The binder covers a patch of strands and loops on a DUF2283 domain-containing protein from Bacillota, a surface where aromatic and aliphatic side chains lie among acidic ones. Every structure and binding outcome here is computed, and none is measured.

The target: MFVQNLQGNIKYSYDYDHDVLYIYFGEPKVSYDDEAAPGVFIRFSEEDDVITGVVIMDYKKRDVDAVTKHIPIHINFHSINEQLH

The starting design, a 92-residue helical minibinder: PSVEERAEAFIRELRRKVENGEFEEAFALIEKLRRDLGLSEIDYAVAKMKLTKVIEAYQAGDEEEFELRMLRASRAIARLFRQAHERALANQ

This is the structural model for those sequences.
């Protein structure tokens, strides 16, 4: 599934087979992951350590309000959820 | 002191706190950094996350991972110092 950029550099993609939400910021960059909470990863550029994305495993099993507190940026999960179908 | 020297001094003190097991003091240094540099909510949260990852490696006794995470934290923090310096120059 491909992510549509809605009003900036934020895109998302959802893996229906594995229930993983990928969120991307800006141009693709070689990145590493830091786990902010079990199954919630913040991605950073290898080059300059700026945030490049978020990965959320078991996405549909989660309370979006609980996930939000582990992510250092504002993400409108309700808007994303409306588009996943 | 130059912006680079200030960043290096901060990073040395942060590392020292972690190596001494002074984790609350290390987080207090990040909070002071927030105030001193006027960090955004995002930059402050990222700095705290980098420190958390450093502490995890330290507590696990994983020296290689500790050095990697310390390097990543150091680069992220040095950028924050540079960005604050550039903002100050732009406001002259």
């Amino acid at each position: 599934m491909f992510v549509q950029n809605l009003q900036g550099n934020i895109k998302y993609s959802y893996d229906y087979d594995h229930d993983v939400l990928y969120i991307y910021f800006g141009e693709p960059k070689v990145s590493y992951d830091d786990e902010a909470a079990p199954g919630v990863f913040i991605r950073f550029s290898e080059e300059d350590d700026v945030i490049t994305g978020v990965v959320i495993m078991d996405y549909k099993k989660r309370d979006v309000d609980a996930v939000t507190k582990h992510i250092p940026i504002h993400i409108n999960f309700h808007s994303i959820n409306e588009q996943l179908h | 002191p130059s912006v680079e020297e200030r960043a290096e001094a901060f990073i040395r003190e942060l590392r020292r706190k972690v190596e001494n097991g002074e984790f609350e003091e290390a987080f207090a240094l990040i909070e002071k950094l927030r105030r001193d540099l006027g960090l955004s909510e995002i930059d402050y949260a990222v700095a705290k996350m980098k420190l958390t990852k450093v502490i995890e490696a330290y507590q696990a006794g994983d020296e290689e991972e500790f050095e990697l995470r310390m390097l990543r934290a150091s680069r992220a923090i040095a950028r924050l110092f540079r960005q604050a310096h550039e903002r100050a120059l732009a406001n002259q």

The binder meets the target with its third and fourth helices. Each variant edits the working design, meaning the best one so far, and is compared with it.

## Position 72

Does changing Arg72 to Lys sacrifice predicted binding strength? Yes, strength is lost, and the edit is dropped. Arg72, on the binder's fourth helix, rests against the target's Tyr32, whereas the lysine variant has no reliable pose. Both side chains are positive, so the difference may lie in arginine's longer reach and flat guanidinium group, which suits an aromatic ring.

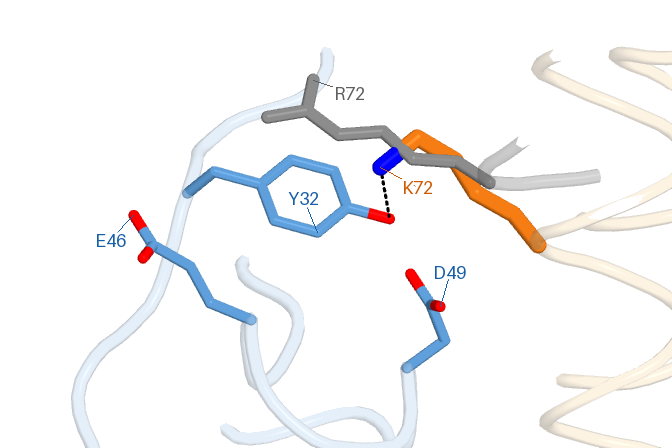
Arg72 to Lys near the target's Tyr32, Glu46 and Asp49, with the old side chain gray, the new one orange and target residues blue. Throughout, dashed lines are the polar contacts of just the one model drawn; the discussion ignores those that don't recur across predictions.

## Positions 50 and 53

With Lys50 to Glu and Lys53 to Asn, is the variant a stronger or weaker predicted binder than the working design? A weaker one, and it cannot be placed with confidence. On the third helix, Lys50 hydrogen-bonds to the target's Tyr32, forms a salt bridge with its Asp34 and lies against its Phe44. Lys53 also touches Asp34. Removing two positive charges and adding a negative one beside that aspartate is probably unfavorable, so both lysines stay.

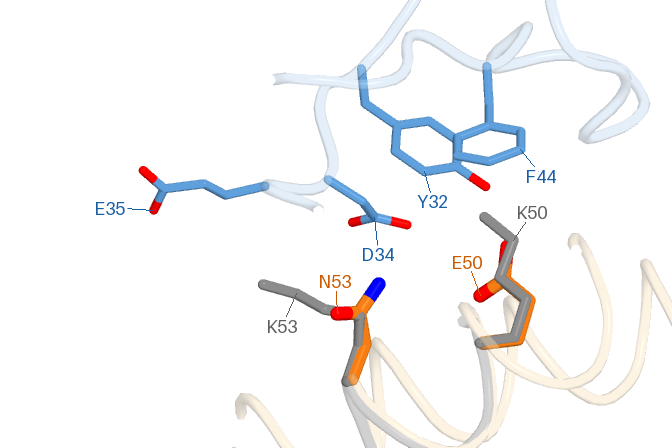
Lys50 to Glu and Lys53 to Asn, laid onto the earlier pose by the target's Tyr32, Asp34 and Phe44.

## Positions 50 and 53 again

Lys50 to Trp with Lys53 to Glu: keep or toss? Toss; predicted binding worsens, and no dependable pose emerges. Tryptophan could in principle pack against the target's Tyr32 and Phe44, but it cannot replace the salt bridge to Asp34, which the new glutamate may also repel. Either edit could be responsible.

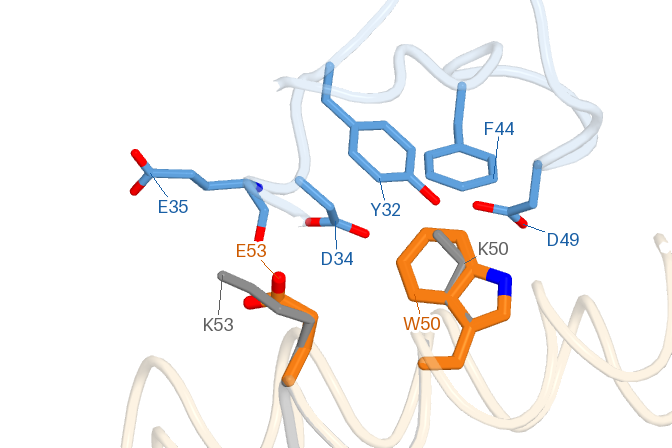
Lys50 to Trp and Lys53 to Glu, laid onto the earlier pose by the target's Tyr32, Asp34 and Phe44.

## Position 41

If Glu41 changes to Leu, does predicted binding go down? Yes, it drops, and the glutamate stays. Glu41, on the third helix, has no lasting contact with the target, yet the leucine variant lacks a credible pose. The contacts do not explain this loss.

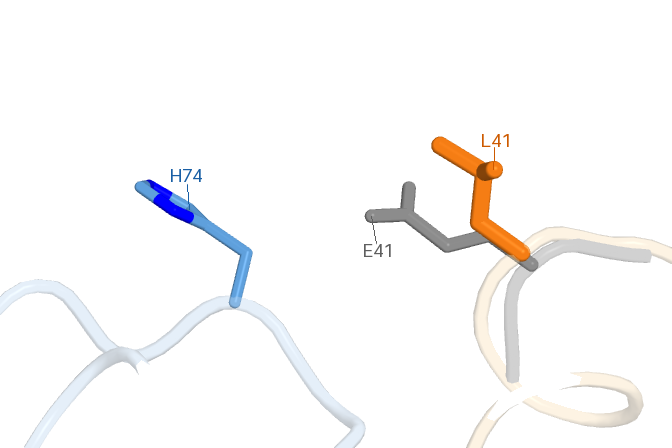
Glu41 to Leu near the target's His74.

## Positions 50 and 72

How does Lys50 to Tyr with Arg72 to His stack up against the working design? Behind it in predicted binding, with its placement uncertain, so neither edit is kept. Both original residues touch the target's Tyr32, and the binder's Lys50 also pairs with the target's Asp34. Two largely uncharged rings may be poor substitutes for long, positive side chains on this acidic surface.

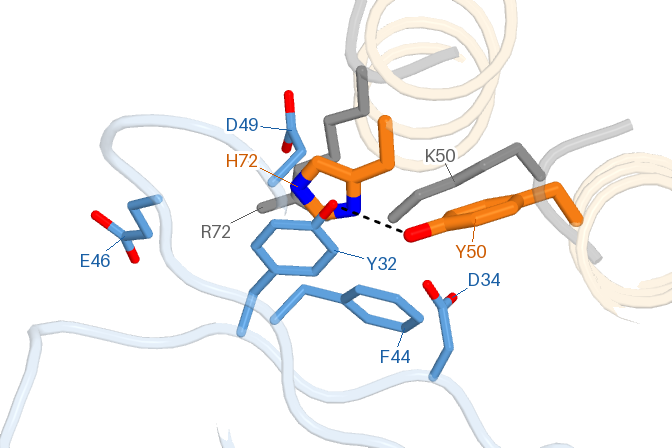
Lys50 to Tyr and Arg72 to His by the target's Tyr32, Asp34, Phe44 and Asp49.

## Positions 41 and 42

Does Glu41 to His with Ile42 to Ser cost predicted binding strength? No, strength is about preserved, though without a gain the working design stands. His41, like the glutamate, makes no steady contact. The binder's Ile42, on the third helix, packs against the target's Ile73, while the smaller serine only grazes Pro72 and Ile73. A large hydrophobic side chain seems dispensable here.

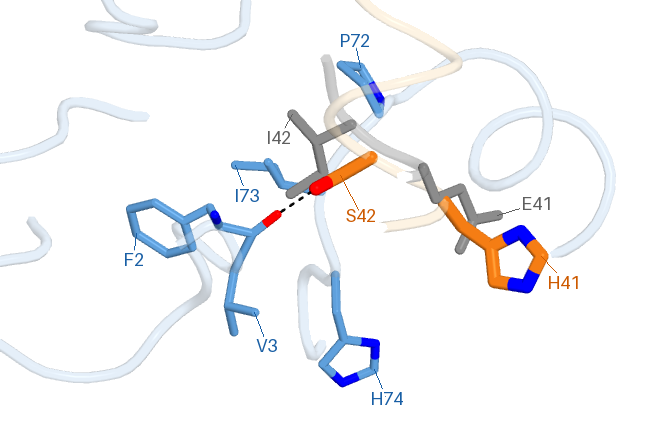
Glu41 to His and Ile42 to Ser by the target's Pro72, Ile73 and His74.

## Positions 46 and 79

Is the variant with Val46 to Ile and Arg79 to Val expected to bind more strongly or more weakly? More weakly, with no trustworthy pose, and it is set aside. The binder's Val46, on the third helix, meets the target's Phe44, and Arg79, on the fourth, lies against the target's Asp48 and Val50. Isoleucine might crowd the first site, or valine might lack the reach and charge for the second.

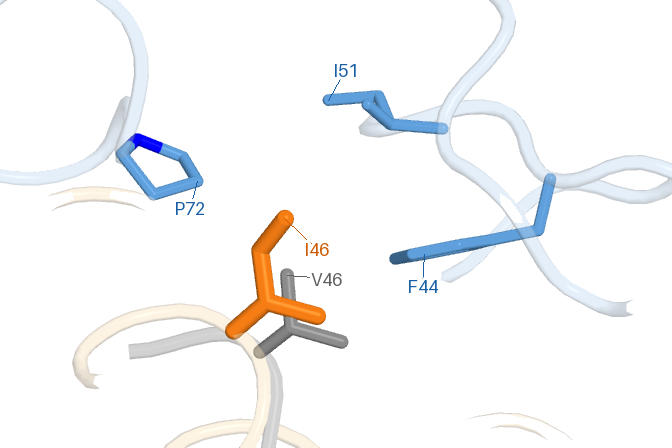
Val46 to Ile by the target's Phe44, Ile51 and Pro72.

## Position 45

Ala45 to Gly: keep or toss? Either, since predicted binding is about the same, so the working design retains alanine. Its methyl group, on the third helix, sits against the target's Pro72, which glycine only brushes. That small contact appears to contribute little.

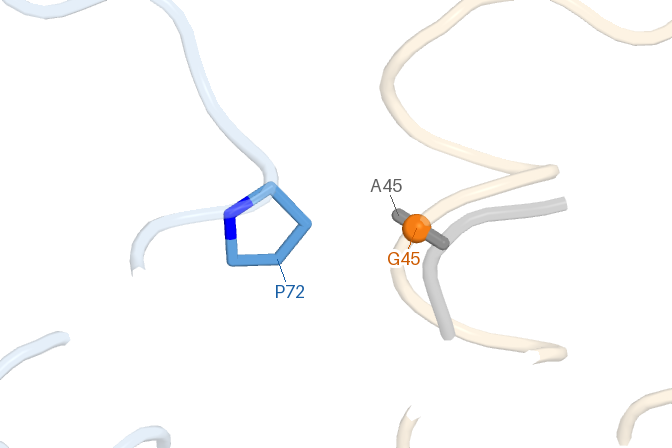
Ala45 to Gly beside the target's Pro72.

## Positions 42 and 45

If Ile42 to Asp accompanies Ala45 to Gly, does predicted binding fall? No, it rises, and both edits enter the working design. The binder's Asp42 keeps the contact with the target's Ile73 and adds a hydrogen bond to the backbone of His74, something isoleucine's side chain cannot do. Gly45 still skims the target's Pro72, which the binder's Met49 now reaches too. Since glycine alone made no real difference, the aspartate is the likelier source of the gain, though it may depend on the pairing.

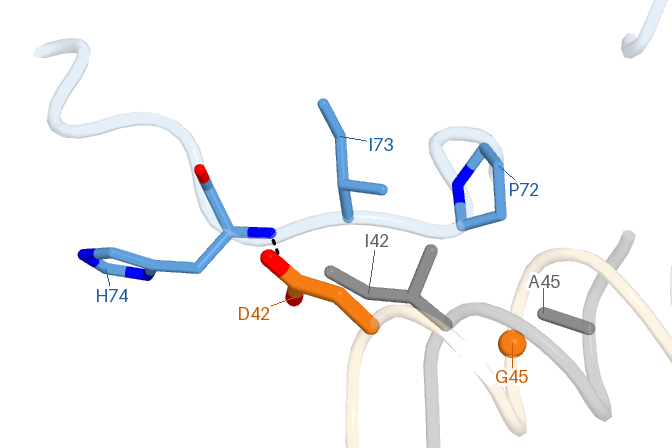
Ile42 to Asp and Ala45 to Gly by the target's Pro72, Ile73 and His74.

## Positions 42 and 72

Where does Asp42 to Pro with Arg72 to Gln stand against the working design? Far behind in predicted binding, with no convincing pose, and both edits are discarded. Proline cannot supply the aspartate's hydrogen bond to the target's His74 and may disturb the helix. Glutamine puts a shorter, neutral side chain where arginine meets the target's Tyr32. Their separate costs are unknown.

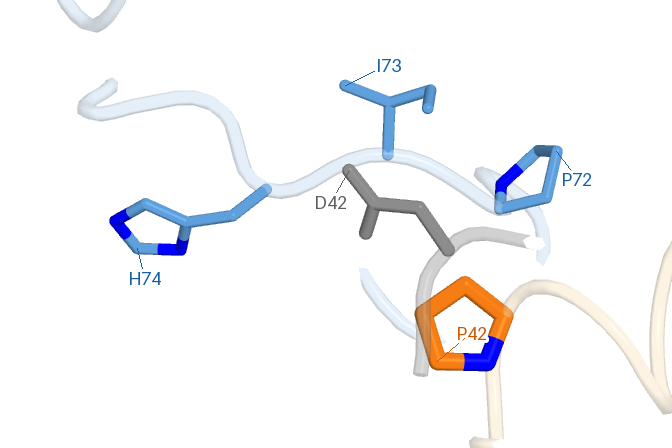
Asp42 to Pro by the target's Pro72, Ile73 and His74.

## Positions 30 and 60

Does Ile30 to Leu with Ala60 to Arg sacrifice predicted strength? No, strength improves, and both are carried forward. Position 30 is on the second helix and 60 on the third, and neither holds a contact with the target before or after. Elsewhere, the target's Asp34 switches its salt bridge from the binder's Lys50 to Arg69, and Arg79 gains a hydrogen bond to the backbone of the target's Asp48. The effect seems indirect, perhaps through helix packing or added positive charge, and cannot be assigned to one edit.

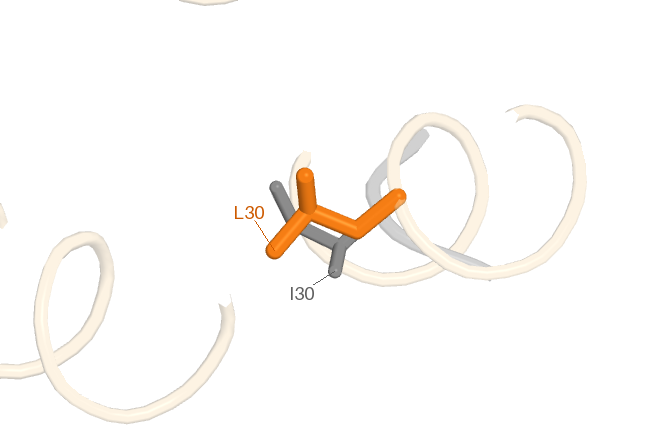
Ile30 to Leu, with no target residue close enough to be drawn.

## Position 49

Which better describes the Met49 to Phe variant, a stronger predicted binder or a weaker one? A much stronger one, and it becomes the working design. From the third helix, both side chains touch the same target residues: Asp34, Ala36, Ile42, Phe44 and Pro72. The gain therefore probably reflects a better fit. A rigid aromatic ring can cover this mostly hydrophobic patch more fully than flexible methionine, and has less freedom to lose on binding.

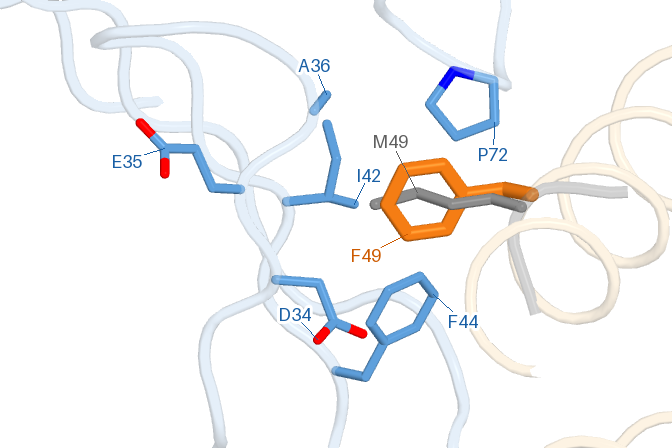
Met49 to Phe among the target's Asp34, Ala36, Ile42, Phe44 and Pro72.

## Positions 45 and 72

Gly45 to Arg with Arg72 to Val: keep or toss? Toss; predicted binding worsens sharply, and the pose becomes uncertain. Gly45 sits close to the target's Pro72, where there may be little room for arginine. The binder's Arg72 by now touches both Tyr32 and Asp49 of the target, and a short, uncharged valine is unlikely to do the same.

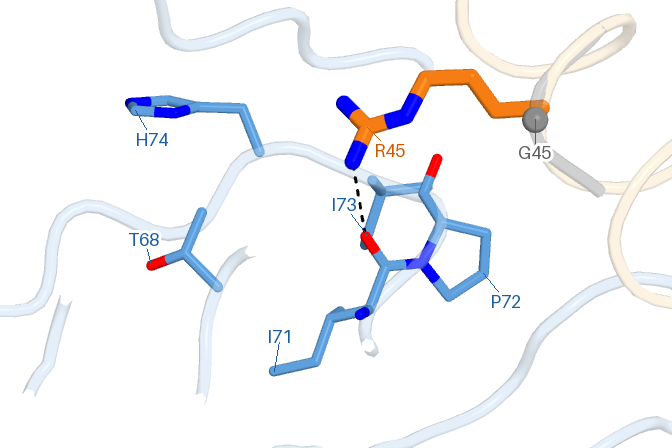
Gly45 to Arg by the target's Thr68, Ile71, Pro72, Ile73 and His74.

## Positions 41 and 45

With Glu41 to Val and Gly45 to Val, does predicted binding go down? Yes, steeply, leaving no reliable pose, so both edits are dropped. The two original residues lightly touch the target's Pro72. Branched valines could crowd that loop, and they are only modest helix formers. The earlier result with leucine also suggests that position 41 takes hydrophobic side chains poorly.

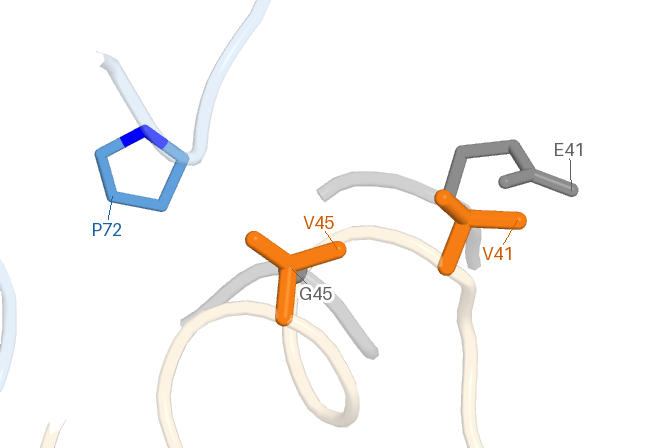
Glu41 to Val and Gly45 to Val beside the target's Pro72.

## Positions 50 and 72 again

How does Lys50 to Gln with Arg72 to Lys compare with the working design? It is far behind in predicted binding and is not kept. Gln50 loses the hydrogen bond to the target's Tyr32 and only grazes Asp34 and Phe44. Lys72 hydrogen-bonds to Tyr32 and forms a salt bridge with the target's Asp49. The binder also shifts, bringing its Val46 against the target's Ile51 and its Arg79 into a hydrogen bond with the Asp49 backbone. These new contacts apparently do not make up for the original arrangement.

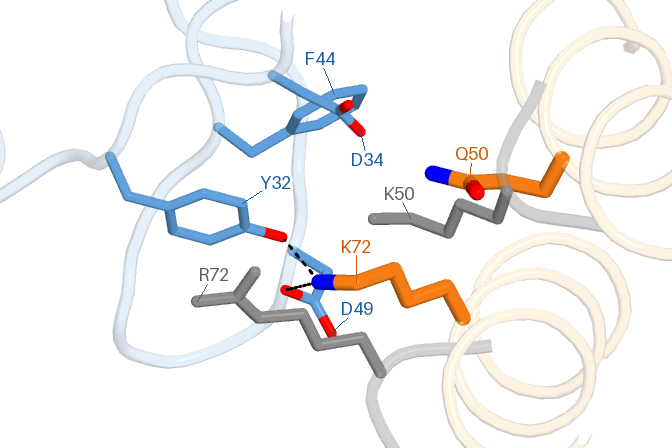
Lys50 to Gln and Arg72 to Lys by the target's Tyr32, Asp34, Phe44 and Asp49.

## Positions 50 and 79

Does Lys50 to Ala with Arg79 to Phe give up predicted strength? Yes, a great deal, and with no confident placement the variant is set aside. Alanine cannot reproduce lysine's hydrogen bond to the target's Tyr32 and is probably too short to meet Phe44. Phenylalanine might suit the target's Val50, which Arg79 touches, but it removes a positive charge beside an acidic loop. Either change, or both, may matter.

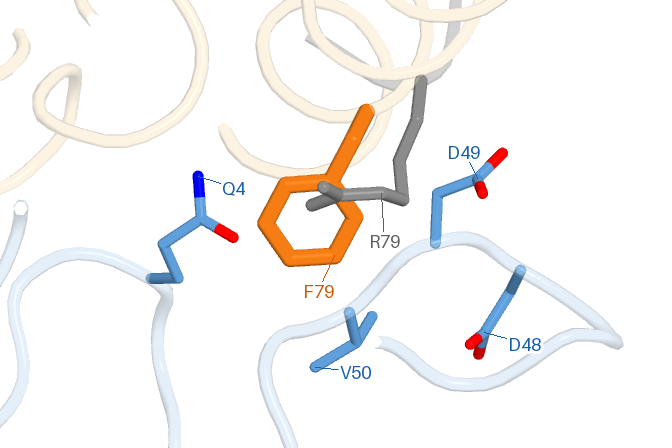
Arg79 to Phe by the target's Gln4, Asp48, Asp49 and Val50.

## Positions 42 and 72 again

Is the variant with Asp42 to Tyr and Arg72 to Leu a stronger or weaker predicted binder? A much weaker one, so the working design is unchanged. Tyr42 packs against the target's Phe2, Ile51 and Ile73, trading the backbone hydrogen bond at His74 for one at Ile51. Leu72 still meets the target's Tyr32 but no longer its Asp49, which forms a salt bridge with the binder's Lys50. The binder's Val46 swaps the target's Pro72 for Ile51, and Arg79 leaves the target's Val50. The tyrosine's wider contacts apparently fail to offset these losses, though the two edits cannot be separated.

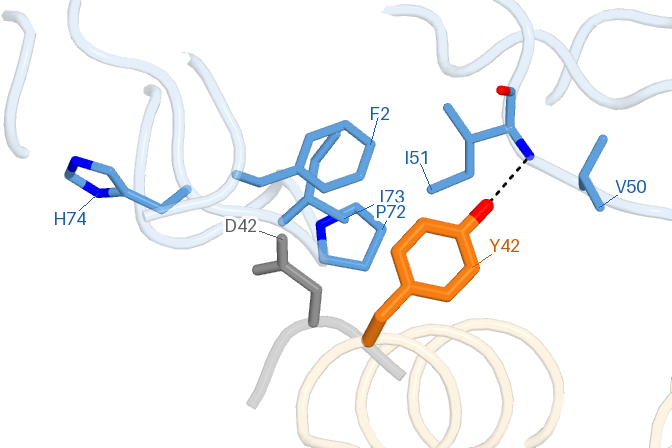
Asp42 to Tyr by the target's Phe2, Ile51, Ile73 and His74.

## The design and its target

The best design carries Ile30 to Leu, Ile42 to Asp, Ala45 to Gly, Met49 to Phe and Ala60 to Arg. It is predicted to bind far better than the start, with a confidently modelled interface.

Its sequence: PSVEERAEAFIRELRRKVENGEFEEAFALLEKLRRDLGLSEDDYGVAKFKLTKVIEAYQRGDEEEFELRMLRASRAIARLFRQAHERALANQ

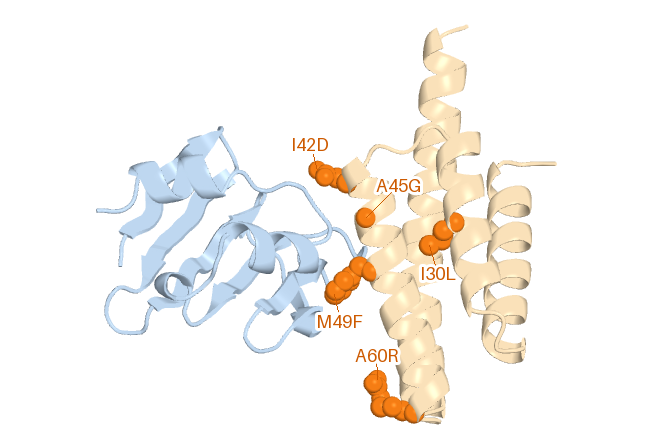
The final complex, with the target pale blue, the binder pale orange and side chains that differ from the start as orange spheres.

The predictions favor a hydrophobic center on the third helix. Phenylalanine at binder position 49, the clearest single gain, covers the target's Ala36, Ile42, Phe44 and Pro72, with the binder's Val46 alongside. At one edge, they favor aspartate at binder position 42 to reach the His74 backbone, glycine or alanine at 45, and a polar residue at 41.

Around this center they favor long, positive side chains. The binder's Lys50 and Arg72 meet the target's Tyr32, Lys53 and Arg69 meet its Asp34, Arg72 and Arg75 meet its Asp49, and Arg79 rests on its Val50. Lys53 also hydrogen-bonds to the backbone of the target's Glu35. Away from the interface, Leu30 and Arg60 are favored as a pair.

The predictions argue against replacing binder residues 50, 53, 72 or 79, and against bulk at 45 or hydrophobic side chains at 41. Most of that evidence comes from paired edits, but two cautions stand on single changes: leucine at 41 lowers predicted binding, and so does lysine at 72, even though it keeps the charge.